Student: The target is a Bet v1-like protein from leotiomyceta: MDSASASANRVTGVGWNVNPIEHPMTAAWSLPIEDSEFRSLIRGFQPEAMEDRWMCCTDGPDQQGSIVVHIYRSWTRKEQFQLKAKALTVDGEAGGNGTSGAEITEIKWDRGSEPNEVAEPQAKDLAAMVCRYVLGCKLEAWP

The starting antibody Fv, numbered sequentially along each chain, is: VH: QVQLQESGPGLVKPSETLSLTCTVSGFSSDDSWDHWVRQAPGKGLEWLGVIVSDGPTAYNTPFTSRLTISVDTSKNQFSLKLSSVTAADTAVYYCAREDLSGEMHWGQGTLVTVSS VL: EIVLTQSPDFQSVTPKEKVTITCRASQSVGSFLHWYQQKPDQSPKLLIKHSSELASGIPSRFSGSGSGTDFTLTINSLEAEDAATYYCQQASKRPITFGQGTKLEIK

This is the structural model for those sequences.
């Protein structure tokens, strides 16, 4: 295994036939995270079996250190969430790795249809569960 | 909140088909994972299978030749058919809905007895 | 398939004492292990999800720990209403499987 293979462990989502969020809702979500958590969001998650339930891939980082995490149900291929996050630089230096932390800044979710609409608190709780148990992102600042 | 109720005959003759329906209160989203689990008297829980809201199924291996799970979205219902039953199929049958967090919400269960 | 083996099969315990129930998986399930309580003539009730997360409405005397293959359910300061059968369940790989159960009785 060479070092290129380690960096190639990032999930790309290439070949996924996904369905976008049908009824999008967007809310601010200011949530500090560690550098290691930010890297975990970038890595994503490739399901190996139906029981994995989720699949995740991430766009970015861009020149400002911002990413968009896409969270899908693995069986239906439906997008349930997008999370925006950005690296926080101490001295204005953008570098990704070696930054002094990161921050989730926004959540987008599918509100659904009556009578089963999903409210912002429920969307945040579920997205946190995926981050914690699927992506390895503890989100200690979220109750 | 989501509530589930199993219905169907409590007595089925050997070799016939056991048929149950789960009625879900409230309208289900297009991303429901709906399970059937059974429990023989005095025994543990046995997963039978799951149906995802748009029709894909997965069945526990011993049941693949006898089990059909189906959904009727217009009635907010999903169903179990188990063919060629024997006394070994006597059990309490539960329907359960898995929410997006992976938590199952269970019906009350219904006893089905396979007997002549 | 992943076999879950619980220990003990049965335990008779005194109120207020600590109870520990274990679940061992035949192969790694990561953190995708859940604990259920089932009282006679009732459906299963979720206690712990993802190895250690307390389910909504469950008293804090219940806790879970472990990852991979070895998991523990702990009941601190047992109460009379905790008499039940407890099951672990894995959701890592098909088919979904349950442990054989642990029956807990009050002395």
């Amino acid at each position: 295994m060479d070092s290129a293979s380690a960096s190639a462990n990032r999930v790309t989502g290439v070949g996924w036939n996904v369905n976008p969020i049908e009824h999008p809702m967007t809310a601010a979500w200011s949530l500090p995270i560690e550098d290691s958590e930010f890297r975990s969001l970038i890595r994503g998650f490739q399901p190996e079996a139906m029981e994995d339930r989720w699949m995740c891939c991430t766009d970015g980082p861009d020149q400002q250190g911002s990413i968009v995490v896409h969270i899908y149900r693995s069986w239906t291929r439906k997008e349930q969430f997008q999370l925006k996050a950005k690296a926080l630089t101490v001295d204005g230096e953008a570098g990704g790795n070696g930054t002094s932390g990161a921050e989730i800044t926004e959540i987008k979710w599918d509100r659904g249809s009556e009578p089963n609409e999903v409210a912002e608190p429920q969307a945040k709780d579920l997205a946190a569960m995926v981050c914690r148990y699927v992506l390895g992102c503890k989100l200690e600042a979220w109750p | 909140q989501v509530q589930l109720q199993e219905s169907g005959p409590g007595l089925v003759k050997p070799s016939e088909t056991l048929s149950l329906t789960c009625t879900v209160s409230g309208f289900s989203s297009d991303d429901s994972w709906d399970h059937w689990v059974r429990q023989a008297p005095g025994k543990g829980l046995e997963w039978l299978g799951v149906i995802v809201s748009d029709g894909p199924t997965a069945y526990n291996t011993p049941f693949t030749s006898r089990l059909t799970i189906s959904v009727d979205t217009s009635k907010n219902q999903f169903s179990l058919k188990l063919s060629s039953v024997t006394a070994a199929d006597t059990a309490v049958y539960y329907c359960a809905r898995e929410d997006l967090s992976g938590e199952m919400h269970w019906g009350q269960g219904t006893l089905v007895t396979v007997s002549s | 398939e992943i076999v879950l083996t619980q220990s003990p099969d049965f335990q008779s315990v005194t109120p207020k004492e600590k109870v520990t129930i274990t679940c061992r998986a035949s192969q790694s399930v990561g953190s995708f292990l859940h604990w259920y309580q089932q009282k006679p003539d009732q459906s299963p009730k979720l206690l712990i999800k993802h190895s250690s997360e307390l389910a909504s409405g469950i008293p804090s005397r219940f806790s879970g720990s472990g990852s991979g293959t070895d998991f523990t359910l702990t009941i601190n300061s047992l109460e009379a209403e905790d008499a039940a059968t407890y099951y672990c369940q894995q959701a890592s790989k098909r088919p979904i499987t349950f442990g054989q159960g642990t029956k807990l009785e009050i002395k």

Tutor: All structures and binding effects here are computed predictions, not laboratory measurements.

Student: What do VH W33L, VL G30R and VL R94H do in the first round?

Tutor: Together they are predicted to be highly beneficial, giving the current lead. In CDR-H1, the smaller leucine keeps the target's W75 but gives up its M50 and R53. VL R30 adds a salt bridge to target D52, while VL H94 keeps target E51 and picks up M50. No single change can be credited.

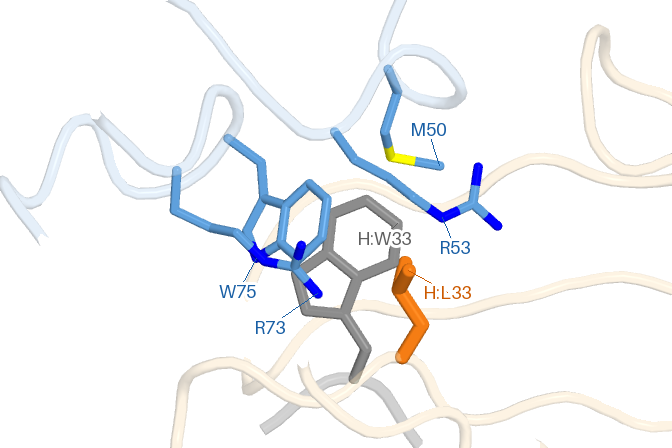
VH W33L near target M50, R53 and W75, with the old side chain gray, the new orange and the target's residues blue. Only one of the repeated predictions is pictured each time, with dashes for its possible hydrogen bonds; the text follows the consensus of the predictions, so the two can differ.

Student: What about VH S28D, D31E and V52W?

Tutor: The modelled interface deteriorates sharply, leaving no reliable placement. In the current lead, VH D31 engages target R73, K78 and Q80, and VH V52 rests against target M50 and W75. Larger side chains may not fit there.

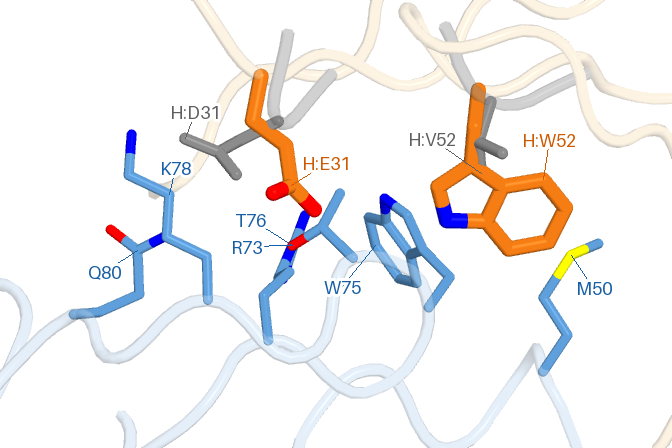
VH D31E and V52W overlaid on the earlier pose, near target M50, R73, W75 and K78.

Student: And VH V50K and V52L with VL A91R?

Tutor: They are predicted to be severely deleterious, and the binder's position becomes uncertain. Both valines sit near target M50, and VL A91 makes a backbone hydrogen bond to target R53. Long, positive side chains might crowd that region or repel R53.

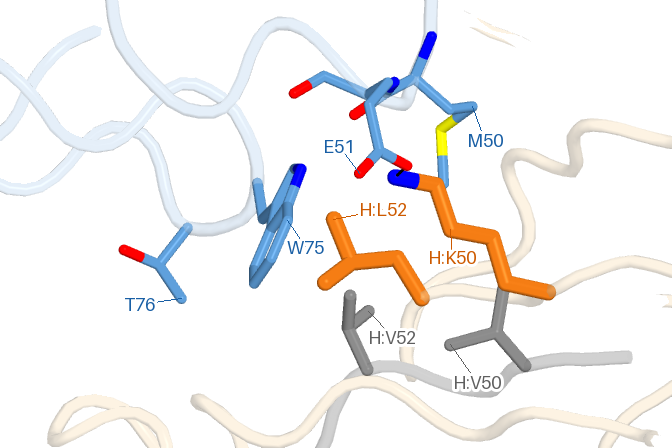
VH V52L and V50K near target M50, E51, W75 and T76.

Student: How does VL R30H fare alone?

Tutor: The modelled interaction gets much weaker, with no dependable pose. Histidine is shorter than arginine and mostly uncharged, so it probably cannot sustain this CDR-L1 salt bridge to target D52.

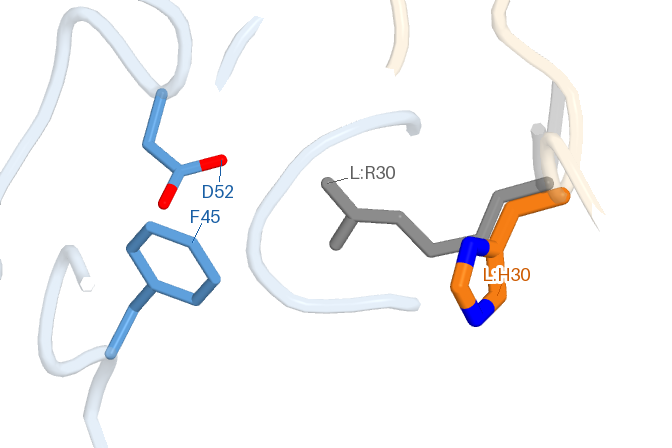
VL R30H overlaid on the earlier pose, near target F45 and D52.

Student: What happens with VH D99G, in CDR-H3?

Tutor: It is predicted to be strongly deleterious, and no trustworthy arrangement emerges. The aspartate only grazes target R73, so contacts don't explain this. Glycine may make the loop too flexible.

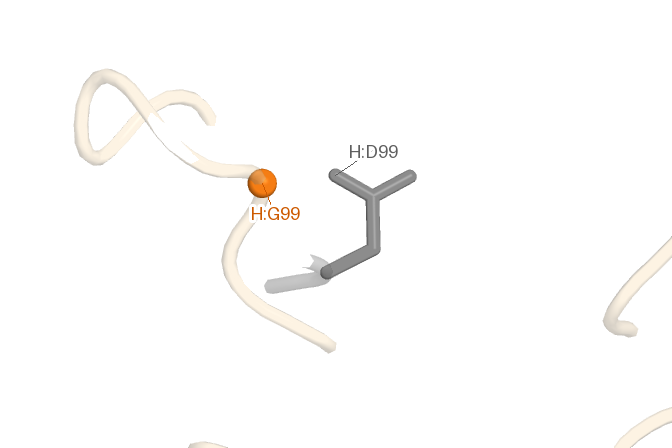
VH D99G, with no target residue close enough to draw.

Student: And VH D54N, in CDR-H2?

Tutor: The modelled interface improves, making this the current lead. The aspartate has no stable contact, the asparagine merely brushes target T76, and VL E53 loses its hydrogen bond to target Y133. Removing the charge may help, but the contacts offer no clear reason.

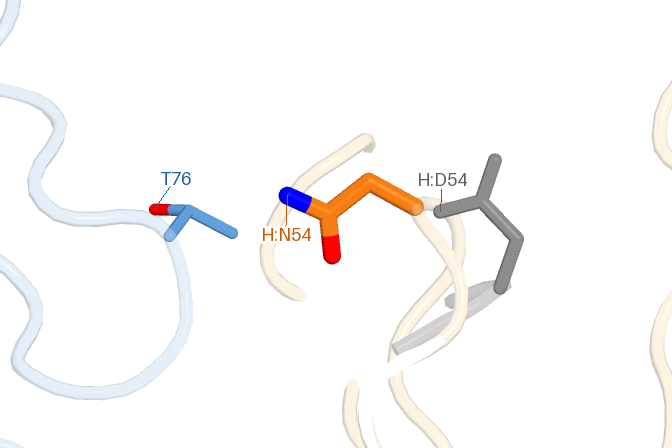
VH D54N beside target T76.

Student: What comes of VH S29Y, VH P56K and VL S92K?

Tutor: The modelled interaction gets stronger, and all three join the current lead. VH Y29 reaches the target's hydrophobic V118 and L126, where serine makes no lasting contact. VL K92 turns a glancing touch into a salt bridge with target D52. VH K56 keeps proline's packing on target W75, hydrogen-bonds to that residue's backbone and reaches target M50. Together, these gains apparently outweigh placing VH K56 near the target's positive R77.

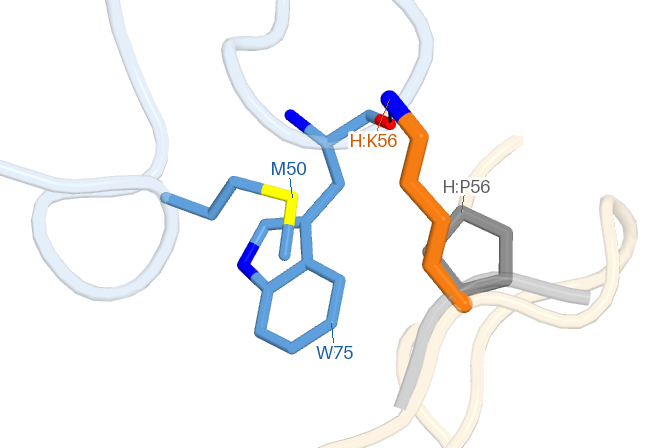
VH P56K beside target M50 and W75.

Student: How about VH S28T, VH S53I and VL I96L?

Tutor: This round is predicted to be deleterious. VH T28 keeps the backbone hydrogen bond to target N116, VH I53 skims target T76, and VL L96 loses a faint touch on target R53. Elsewhere, VH Y29, V50 and V52 lose packing on target L126, W75 and T76 respectively, suggesting that the loops shift.

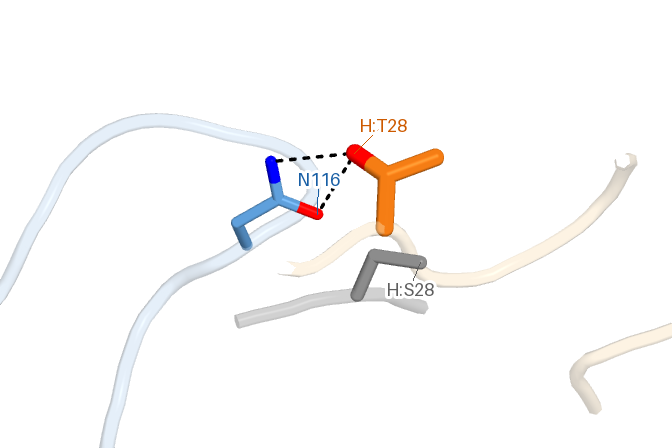
VH S28T beside target N116.

Student: What do VH L33Y, VH S101A and VL F32Y do?

Tutor: The modelled interface deteriorates. The tyrosines hydrogen-bond to the target backbone, VH Y33 at M50 and VL Y32 at Y133, but the old packing on target W75 and Y133 disappears. VH Y33 lies against target M50, R53 and R73 instead, while VH A101 stays peripheral. The original packing may be worth more than its replacements.

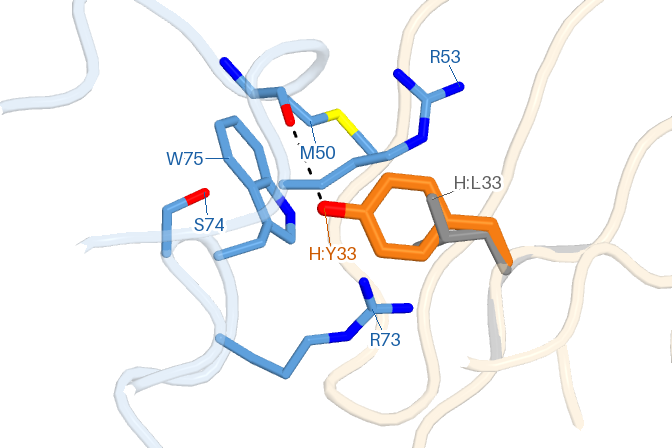
VH L33Y among target M50, R53, R73 and W75.

Student: And VH F27W, V50T and V52G?

Tutor: These are predicted to be neutral, so the current lead stays. VH W27 still packs against target N116, and VH T50 against target W75. Glycine gives up most of valine's contact with target W75 and T76, but VH N54 settles against T76, perhaps compensating.

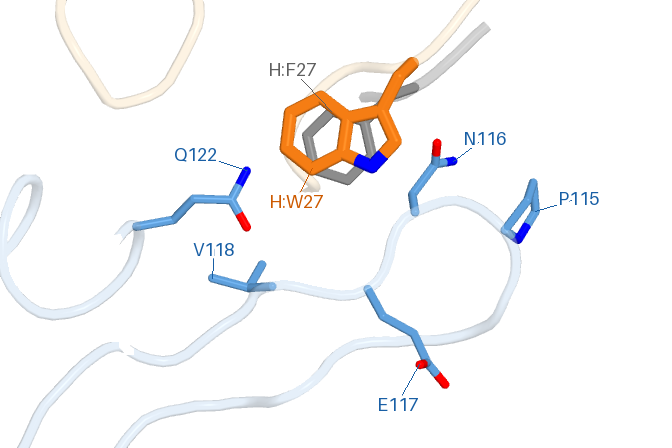
VH F27W near target P115, N116, E117 and V118.

Student: What does VH S28T do by itself?

Tutor: The modelled interaction is essentially unchanged, and the change is not kept. The hydrogen bond to target N116 persists, as expected for one made through the backbone. The earlier setback involving this change therefore probably comes from its companions or the combination.

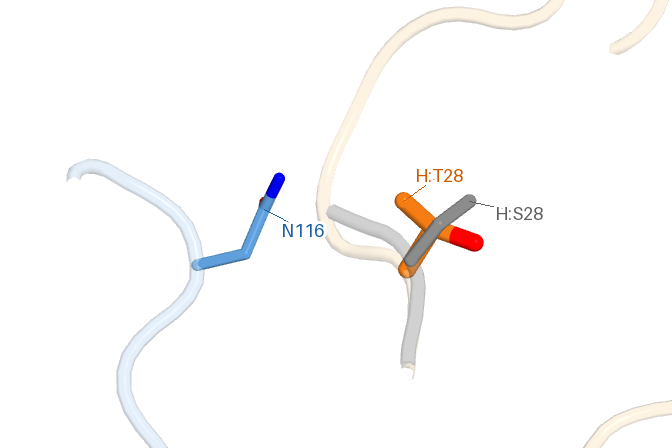
VH S28T next to target N116.

Student: What about VH D30S, VH S32Y and VL F32L?

Tutor: The modelled interaction gets weaker. VH S30 loses the salt bridge to target K78, and VL L32 loses the aromatic packing on target Y133. VH position 32 makes no stable contact either way. Either loss could matter, and a new salt bridge from VH D31 to target R73 seems insufficient to compensate.

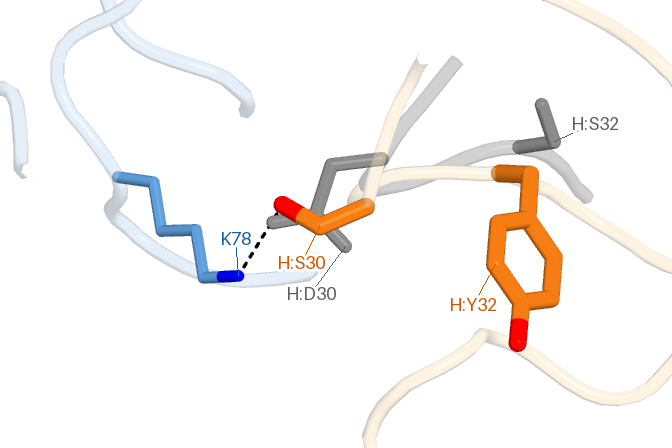
VH D30S and S32Y with target K78.

Student: How do VH E98Q, D99S and L100V fare?

Tutor: They are predicted to be highly deleterious, and the binder sits differently. In the current lead, VH E98 forms a salt bridge with target R53, while VH L100 nestles among target W54, R73, Q80 and L126. Afterwards, VH Q98 and S99 hydrogen-bond to target E51 and R53 respectively, and VH V100 lies against target R53, M129 and Y133. The original CDR-H3 probably sets the orientation.

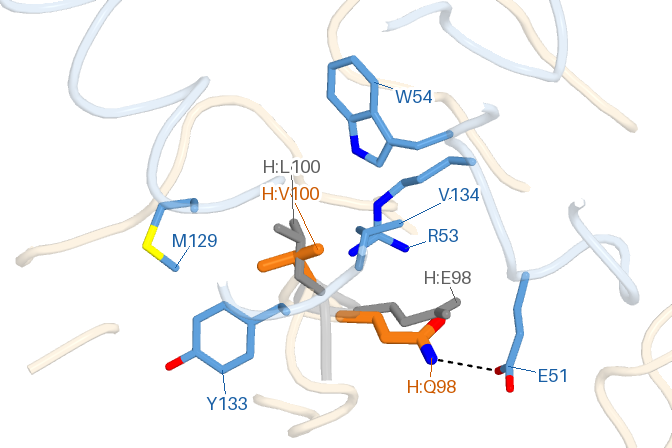
VH L100V and E98Q near target E51, R53, M129 and Y133, with the old binder overlaid on the new pose.

Student: And VH D30S, VH A58F and VL K92S?

Tutor: Here the modelled interface deteriorates. The serines forfeit salt bridges to target K78 and D52, while phenylalanine, like alanine, hardly reaches target W75. VL R30 takes over target D52 and VL K93 pairs with target E48, apparently without making up the difference.

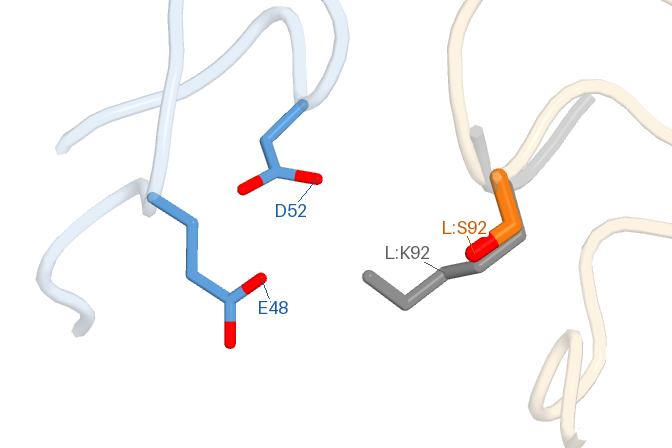
VL K92S near target E48 and D52.

Student: What happens with VH D30H, VH A58F and VL S31A?

Tutor: The modelled interaction gets far weaker. VH H30 leaves target K78 for D110 and G112, and its neighbors VH S28 and D31 let go of target N116 and T76. VH F58 gains packing on target M50 and W75, while VL A31 loses a slight touch on target Y133. A displaced CDR-H1 is a plausible cause.

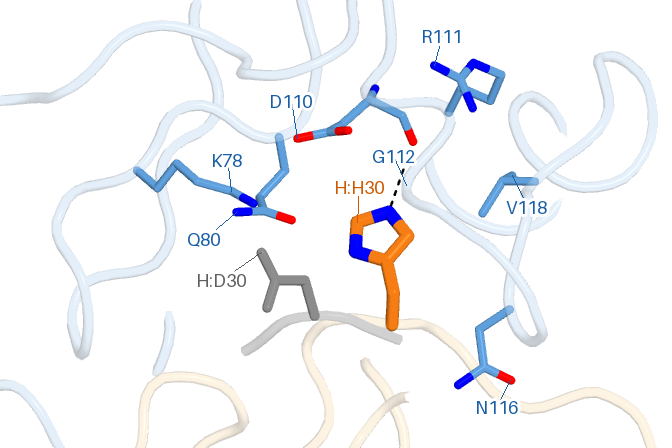
VH D30H near target K78, D110, G112 and N116.

Student: What about VH Y29F, VH L33V and VL F32K?

Tutor: The combination is predicted to be strongly deleterious. VH F29 keeps target V118 but trades L126 for Q80, and VH V33 adds target R53 to W75. VL K32 abandons target Y133 and scarcely reaches D52. Losing that ring contact may contribute, as may VH F27 and S28 detaching from target N116.

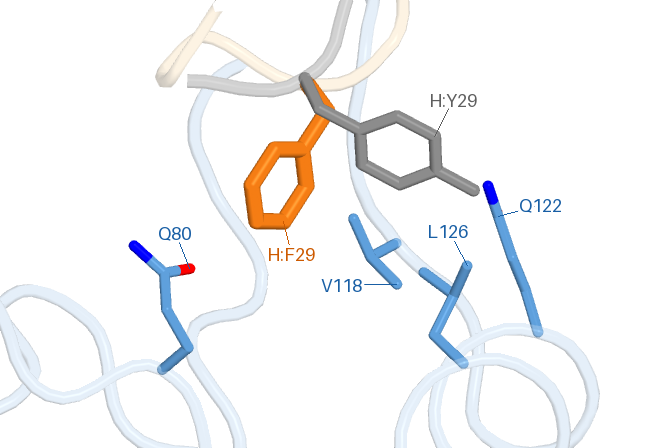
VH Y29F among target Q80, V118, Q122 and L126.

Student: Which design comes out best overall?

Tutor: The lead from the seventh round, whose modelled interface is confidently placed and far better than the starting one. It carries VH S29Y, W33L, D54N and P56K, with VL G30R, S92K and R94H: VH: QVQLQESGPGLVKPSETLSLTCTVSGFSYDDSLDHWVRQAPGKGLEWLGVIVSNGKTAYNTPFTSRLTISVDTSKNQFSLKLSSVTAADTAVYYCAREDLSGEMHWGQGTLVTVSS VL: EIVLTQSPDFQSVTPKEKVTITCRASQSVRSFLHWYQQKPDQSPKLLIKHSSELASGIPSRFSGSGSGTDFTLTINSLEAEDAATYYCQQAKKHPITFGQGTKLEIK

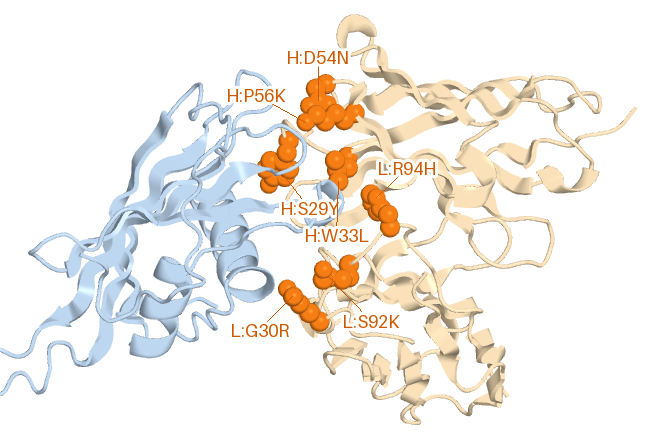
The whole final complex, with the target pale blue, the binder pale orange and side chains that differ from the start as orange spheres.

Student: What does this target want from a binder?

Tutor: The predictions favor hydrophobic packing flanked by matched charges. VH Y29 and L100 cover the surface around target L126, and the rings of VL F32 and H50 meet target Y133. Target W75 is surrounded by VH L33, V50, V52 and K56 and VL H94, with neutral VH N54 hydrogen-bonding to its backbone. Acids suit VH 30 and 98, opposite target K78 and R53, and VH D31 supplies hydrogen bonds to target T76 and Q80. Long basic side chains suit VL 30 and 92, near target D52.

The predictions disfavor glycine at VH 99 and histidine at VL 30, each tried alone. Judging from grouped changes, they also argue against removing those salt bridges, replacing VL F32, or enlarging VH 50 and 52, where small side chains are tolerated.